# Fitting a minibinder to a Deinococcus IS3/IS911 transposase

The starting design is an 82-residue helical minibinder that lays its fourth helix against an IS3/IS911 transposase from Deinococcus, supported by helix 1, the following loop and helix 2.

Target: MGKQRKVWSTDVKEAIVLSVLRGDLGVAEAARQHRVNESLIHTWKTQFLEAGRARLAGDRQDPGCHHPGTRE

Starting binder: MSSKASLKTILAALQFMEDTASPSHKAAYKAIRQAVKDKGKDMTVDEVIEIGDRHLPEEDQDDFDETMDAALEIVERRAAAQ

Backbone model:
Amino acid sequence: MGKQRKVWSTDVKEAIVLSVLRGDLGVAEAARQHRVNESLIHTWKTQFLEAGRARLAGDRQDPGCHHPGTRE
Amino acid sequence: MSSKASLKTILAALQFMEDTASPSHKAAYKAIRQAVKDKGKDMTVDEVIEIGDRHLPEEDQDDFDETMDAALEIVERRAAAQ
Repeated sequence: MGKQRKVWSTDVKEAIVLSVLRGDLGVAEAARQHRVNESLIHTWKTQFLEAGRARLAGDRQDPGCHHPGTRE
Repeated sequence: MSSKASLKTILAALQFMEDTASPSHKAAYKAIRQAVKDKGKDMTVDEVIEIGDRHLPEEDQDDFDETMDAALEIVERRAAAQ
């Protein structure tokens, strides 16, 4: 019995984060609707955005892969 | 992955949680952060969760566990980038 309450799948976390980023729900409303602490939604949003920015910056090892001569 | 996390990292994670908490949870998260600060040393995540459970109703305890894991990941990732 490792989880006595909910375990949040990636799909659910993503859906909640996207609802908040789209403006469909505020964090407080998303917390009520999904029965999740507001802090938890804030951690998921932070993780999502920081990972996304890192990928766009090329932060995963090979930032040079986005060289002008390879696309466009 | 280690059995202990640094006190500084734990306190930073708890501060993030307190700052982003609903008003109904801020006092509990602050009390947890103060209890951890009072211990004054590195501890395991399990020890932090035990402290948290003493300050939270049963309905909030699983969320605290998950939130703590996520907040630690954020803080440790930022520190490793330093």

Along helix 4, binder D63 hydrogen-bonds to the backbone of target N37, while E66 and R78 form salt bridges with target K13 and E50. Binder F16 rests on target H42 and T43, and M17, T20 and A21 hydrogen-bond to target S39.

Every structure and binding outcome here is a computational prediction, not an assay result. Mutations are always in the binder, and each mutant is built on and compared with the current lead, initially the starting design.

## Helix 4 and its neighbors

T67S changes a threonine that sits against target S39 and L40. It makes predicted binding stronger and is carried forward. The serine only grazes target L40 and T43, binder F16 reaches target T46, and binder S22 takes over hydrogen bonding to target S39 from M17, T20 and A21. Removing the branching methyl may let the surfaces settle differently.

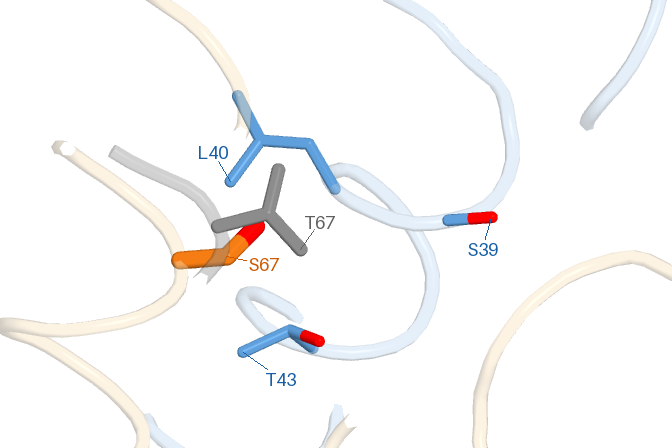
T67S beside target S39, L40 and T43, with the old side chain gray, the new one orange and target residues blue. Here and below, any dashes link polar atoms that lie close in one sampled model; the discussion ignores those that don't recur across predictions.

E73K reverses the charge of a glutamate hydrogen-bonded to target Q47. One would expect this mutant to bind far more weakly than the current lead. Lysine hardly reaches that glutamine, and binder S22 and H25 lose their bonds to target S39. The position may need a hydrogen-bond acceptor, which lysine's side chain lacks.

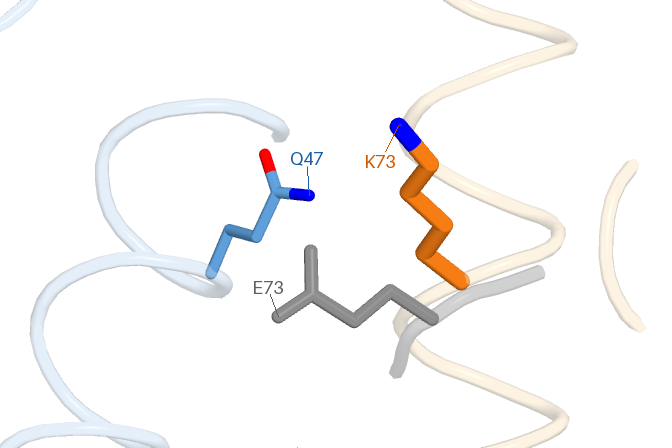
E73K beside target Q47.

In I49Y/D60T/D63L/A70K, both aspartates originally hydrogen-bond to target N37, A70 brushes target T43 and Q47, and I49 has no steady contact. Given these mutations, the model expects greatly diminished binding. No reliable pose emerges. Losing the aspartates is a plausible cause, though nothing isolates it.

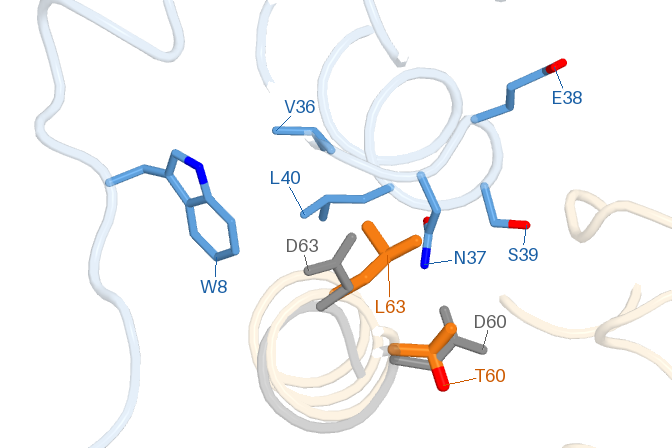
D63L and D60T overlaid on the earlier pose, near target W8, N37 and L40.

Y29L/D53E/D60V/I74Y alters light contacts with target S39 and K3, the D60 bond to target N37, and I74's packing against target T46 and Q47. Relative to the current lead, the modelled interaction is far weaker. The binder cannot be placed confidently, so crowding by the larger Y74 is only a guess.

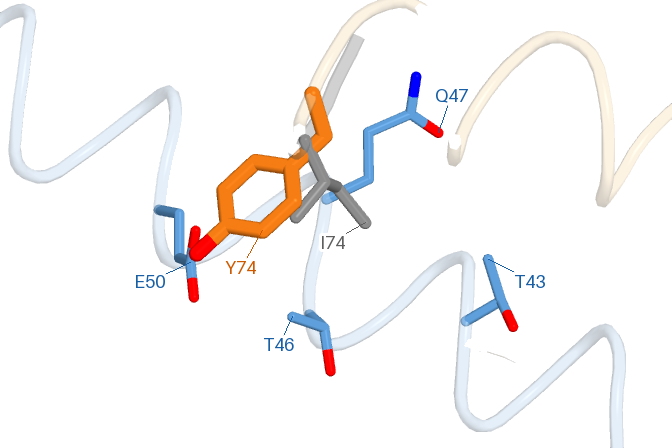
I74Y overlaid on the earlier pose, near target T43, T46, Q47 and E50.

D63N neutralizes an aspartate that lies against target W8 and L40 and bonds to both the backbone and side chain of target N37. It makes predicted binding much weaker. Asparagine keeps the backbone bond but drops the side-chain one, and binder S22 and H25 lose their bonds to target S39. In this background, the aspartate may steady a wider polar network.

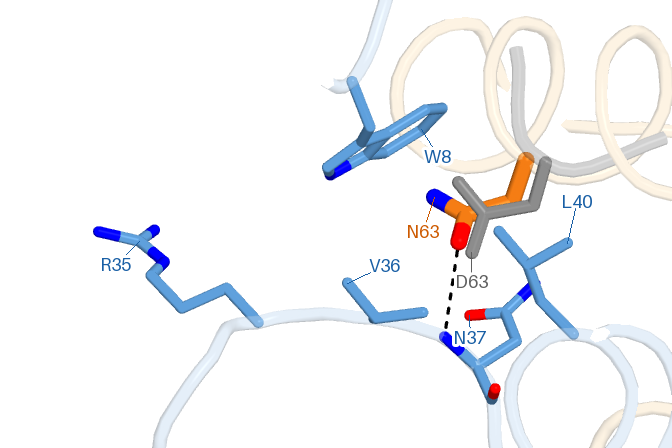
D63N among target W8, V36, N37 and L40.

A21D/D53Y/A70N/A80Y replaces residues that only skim the target, at S39, K3, T43/Q47 and Q61 respectively. One would expect much weaker binding than the current lead's. There is no dependable pose, and such slight original contacts do not explain the loss.

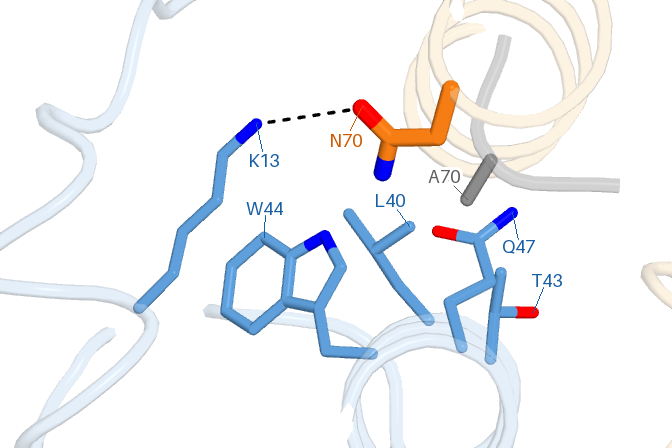
A70N near target L40, T43, W44 and Q47.

R78L replaces the arginine paired with target E50. Given this mutation, expected binding is sharply diminished. No convincing pose remains. Leucine cannot form a salt bridge, which suggests that the charge pair anchors this end of helix 4.

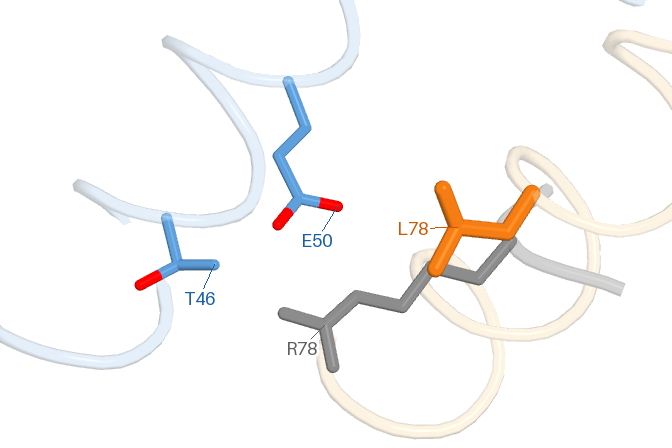
R78L overlaid on the earlier pose, near target T46 and E50.

## Helices 1 and 2, the connecting loop and helix 4

F16Y/A21D/D63Q/E66A spans the interface. F16 lies on target T43 and T46, A21 skims target S39, D63 bonds to target N37, and E66 nestles against target W8, L40 and W44, bonding to W44 and pairing with K13. The computed interaction is far weaker than the current lead's. Y16 and Q63 find new hydrogen bonds and D21 packs against target S39, but A66 retains only target L40. The lost glutamate contacts may outweigh the gains.

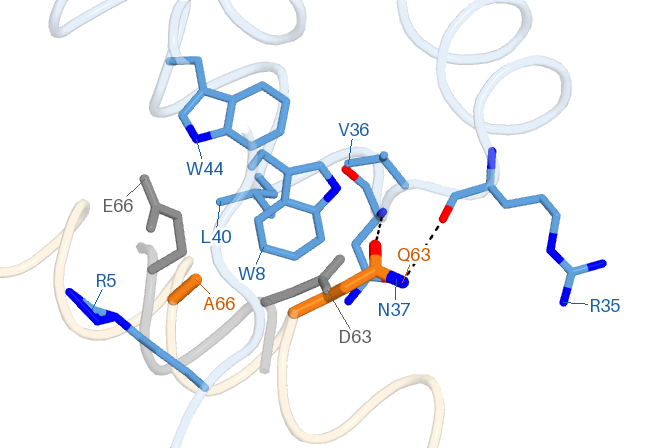
D63Q and E66A near target W8, N37, L40 and W44.

F16Y/D60L/E73D/R77Q changes the same phenylalanine, the acids bonded to target N37 and Q47, and an arginine resting on target A51. It makes predicted binding much weaker, with no trustworthy pose. Leucine's side chain cannot hydrogen-bond and D73 may be too short, but the blame cannot be divided.

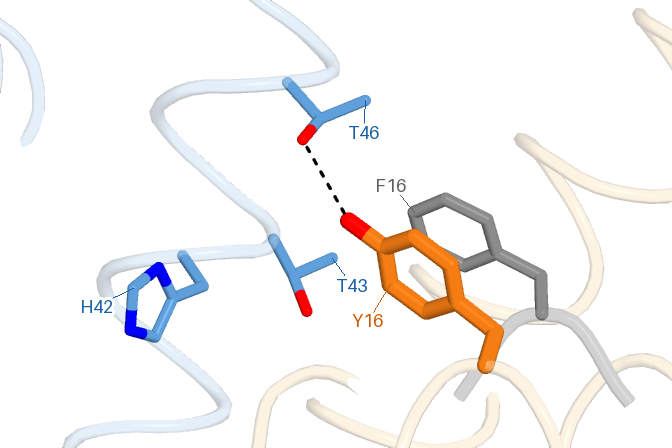
F16Y beside target H42, T43 and T46.

In H25E/Q34K/D63N/A70I, the original H25 bonds to target S39, Q34 has no steady contact, D63 bonds to target N37, and A70 brushes target T43 and Q47. One would expect this mutant to bind more tightly, and it becomes the current lead. I70 packs against target T43 and Q47. E25 bonds to both the backbone and side chain of target S39, where binder Y29 gains a bond and S22 loses its own. Since D63N alone is strongly unfavorable, its companions probably compensate, perhaps through fuller packing and a different grip on that serine.

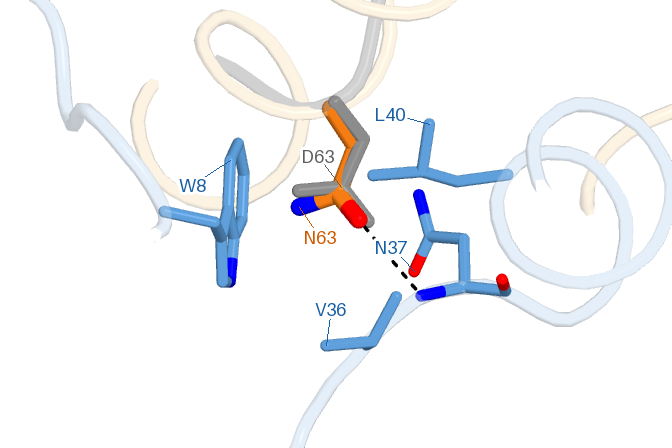
D63N among target W8, V36, N37 and L40.

S22G strips the side chain from a loop residue resting on target E38. The model expects diminished binding. Glycine scarcely meets that glutamate, and binder E25, Y29 and D60 lose hydrogen bonds, although others appear. A more flexible loop may position its neighbors less well.

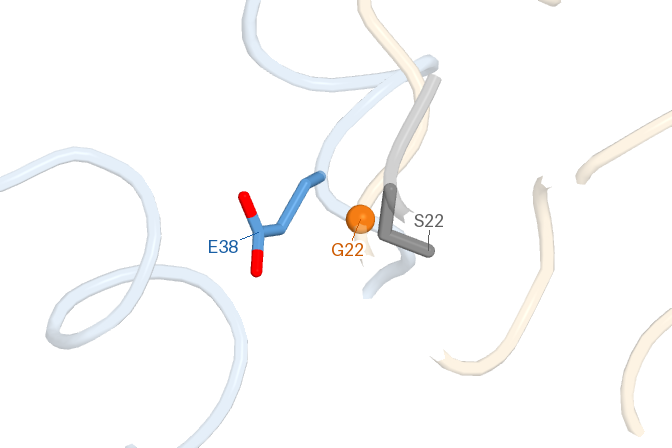
S22G beside target E38.

S22Y puts an aromatic ring at the same contact with target E38. Relative to the current lead, the predicted interaction is far weaker. Tyrosine spreads over target V27, E38 and H42, but binder E25 and Y29 lose bonds to target S39, and F16 leaves target T43. The bulk seems to displace more useful contacts.

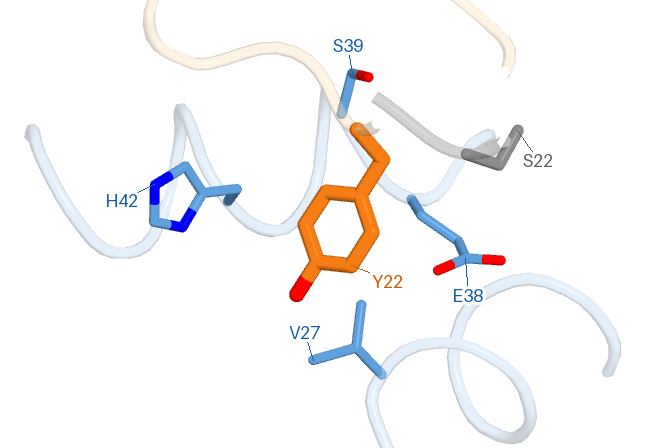
S22Y among target V27, E38, S39 and H42.

In T20L/Y29Q/I49D/D65E, T20 starts against target H42, Y29 bonds to target S39, I49 has no steady contact, and D65 engages target K3 and R5. The set makes computed binding much weaker. L20 adds packing on target S39, but Q29 disengages and E65 keeps only its salt bridge to target K3. These losses may matter, as may any disturbance of the binder's fold by a charge at position 49.

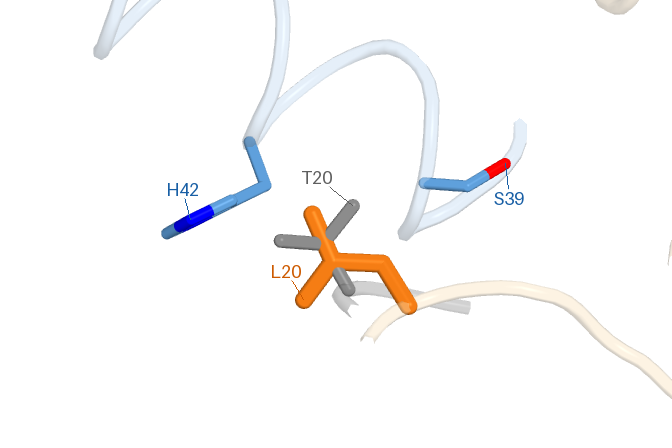
T20L beside target S39 and H42.

## Around target L40, T43 and W44

E25H/D60E/N63D/S67E changes E25, bonded to target S39, D60 and N63, bonded to target N37, and S67, which grazes target S39, L40 and T43. One would expect it to bind about as tightly as the current lead, which stays. The bonds at positions 25 and 60 disappear, while D63 pairs with target K6 and E67 bonds to target S39 and T43. Gains and losses apparently cancel, and position 67 need not always be small.

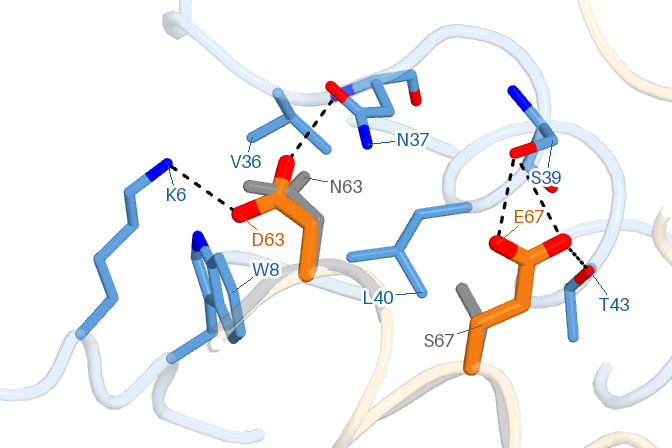
N63D and S67E near target K6, N37, S39 and T43.

E66W replaces the glutamate that packs among target W8, L40 and W44 and pairs with target K13. Given this mutation, the model expects greatly diminished binding and finds no reliable pose. Tryptophan cannot keep the salt bridge and is probably too bulky, despite the aromatic surroundings.

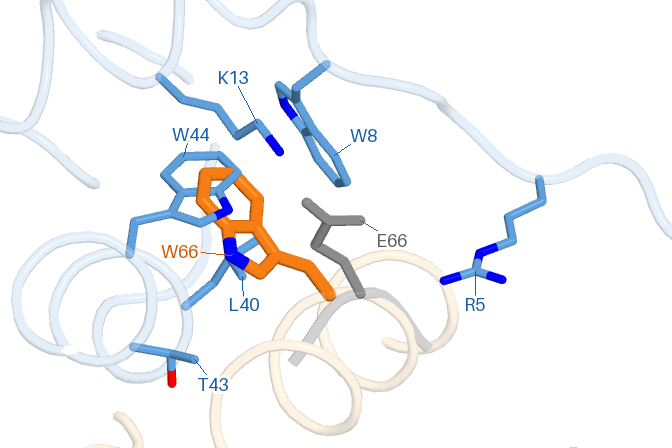
E66W overlaid on the earlier pose, near target W8, K13, L40 and W44.

T20V/N63R/E66R/D69P alters contacts with target H42, N37, K13 and R5, respectively. The modelled interaction is far weaker than the current lead's, and the placement is uncertain. Arginines could be repelled by this basic patch, and proline could distort helix 4.

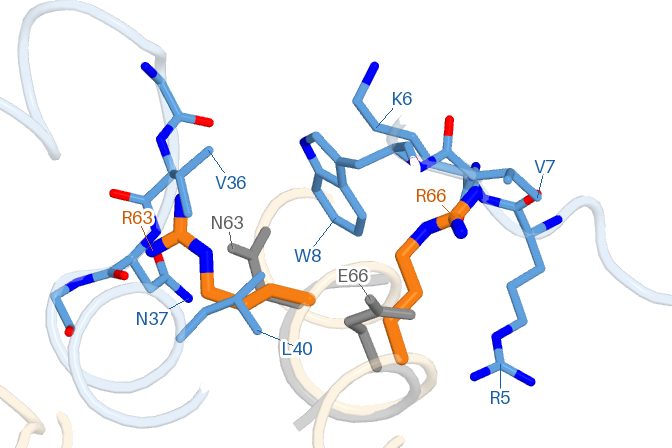
N63R and E66R overlaid on the earlier pose, near target R5, K6, W8 and N37.

In M17L/R33K/V45W/A71Q, M17 originally brushes target S39 and A71 target T43, while R33 and V45 make no steady contact. The set makes predicted binding stronger and is kept. Q71 packs against and hydrogen-bonds to target T43, L17 and W45 touch the target lightly, and K33 stays clear. Binder F16 shifts from target T46 to H42, and binder Q61 bonds to target K3. Q71 offers a plausible explanation, but no mutant isolates it.

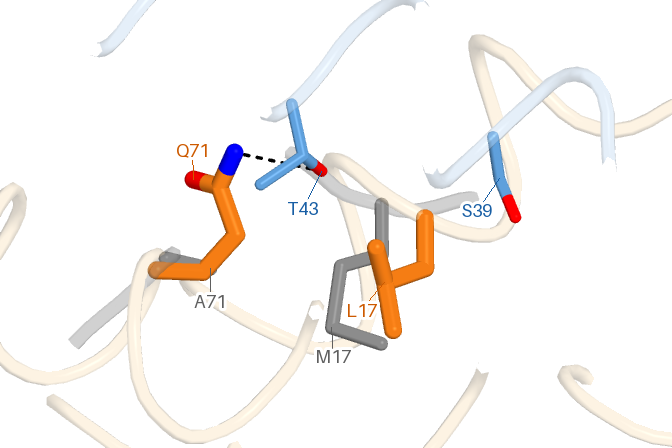
A71Q and M17L beside target S39 and T43.

## The whole interface

The best design overall combines T67S, H25E/Q34K/D63N/A70I and M17L/R33K/V45W/A71Q. It has a confidently modelled interface and is predicted to bind far better than the start.

Final binder: MSSKASLKTILAALQFLEDTASPSEKAAYKAIKKAVKDKGKDMTWDEVIEIGDRHLPEEDQDNFDESMDIQLEIVERRAAAQ

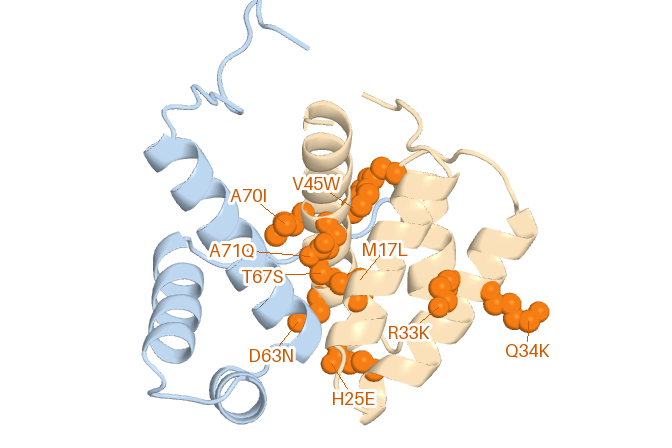
The final complex, with the target pale blue, the binder pale orange and side chains that differ from the start as orange spheres.

The predictions favor a helix 4 with complementary charges: E66 by target K13 and W44, and R78 opposite target E50. Binder D53, D62 and D65 add acids facing target K3 and R5. Hydrophobic F16, I70 and I74 cover target H42, T43, T46 and Q47. Hydrogen-bonding side chains suit positions 25 and 29 at target S39, 60 and 63 at target N37, and 71 at target T43, although much of that evidence comes from combined mutations.

Single mutations favor serine over threonine at 67, serine over glycine or tyrosine at 22, and glutamate over lysine at 73. The predictions argue against trading the salt bridges at 66 or 78 for hydrophobic side chains, neutralizing position 63 without compensating changes, or adding bulk that disrupts the hydrogen bonds around target S39.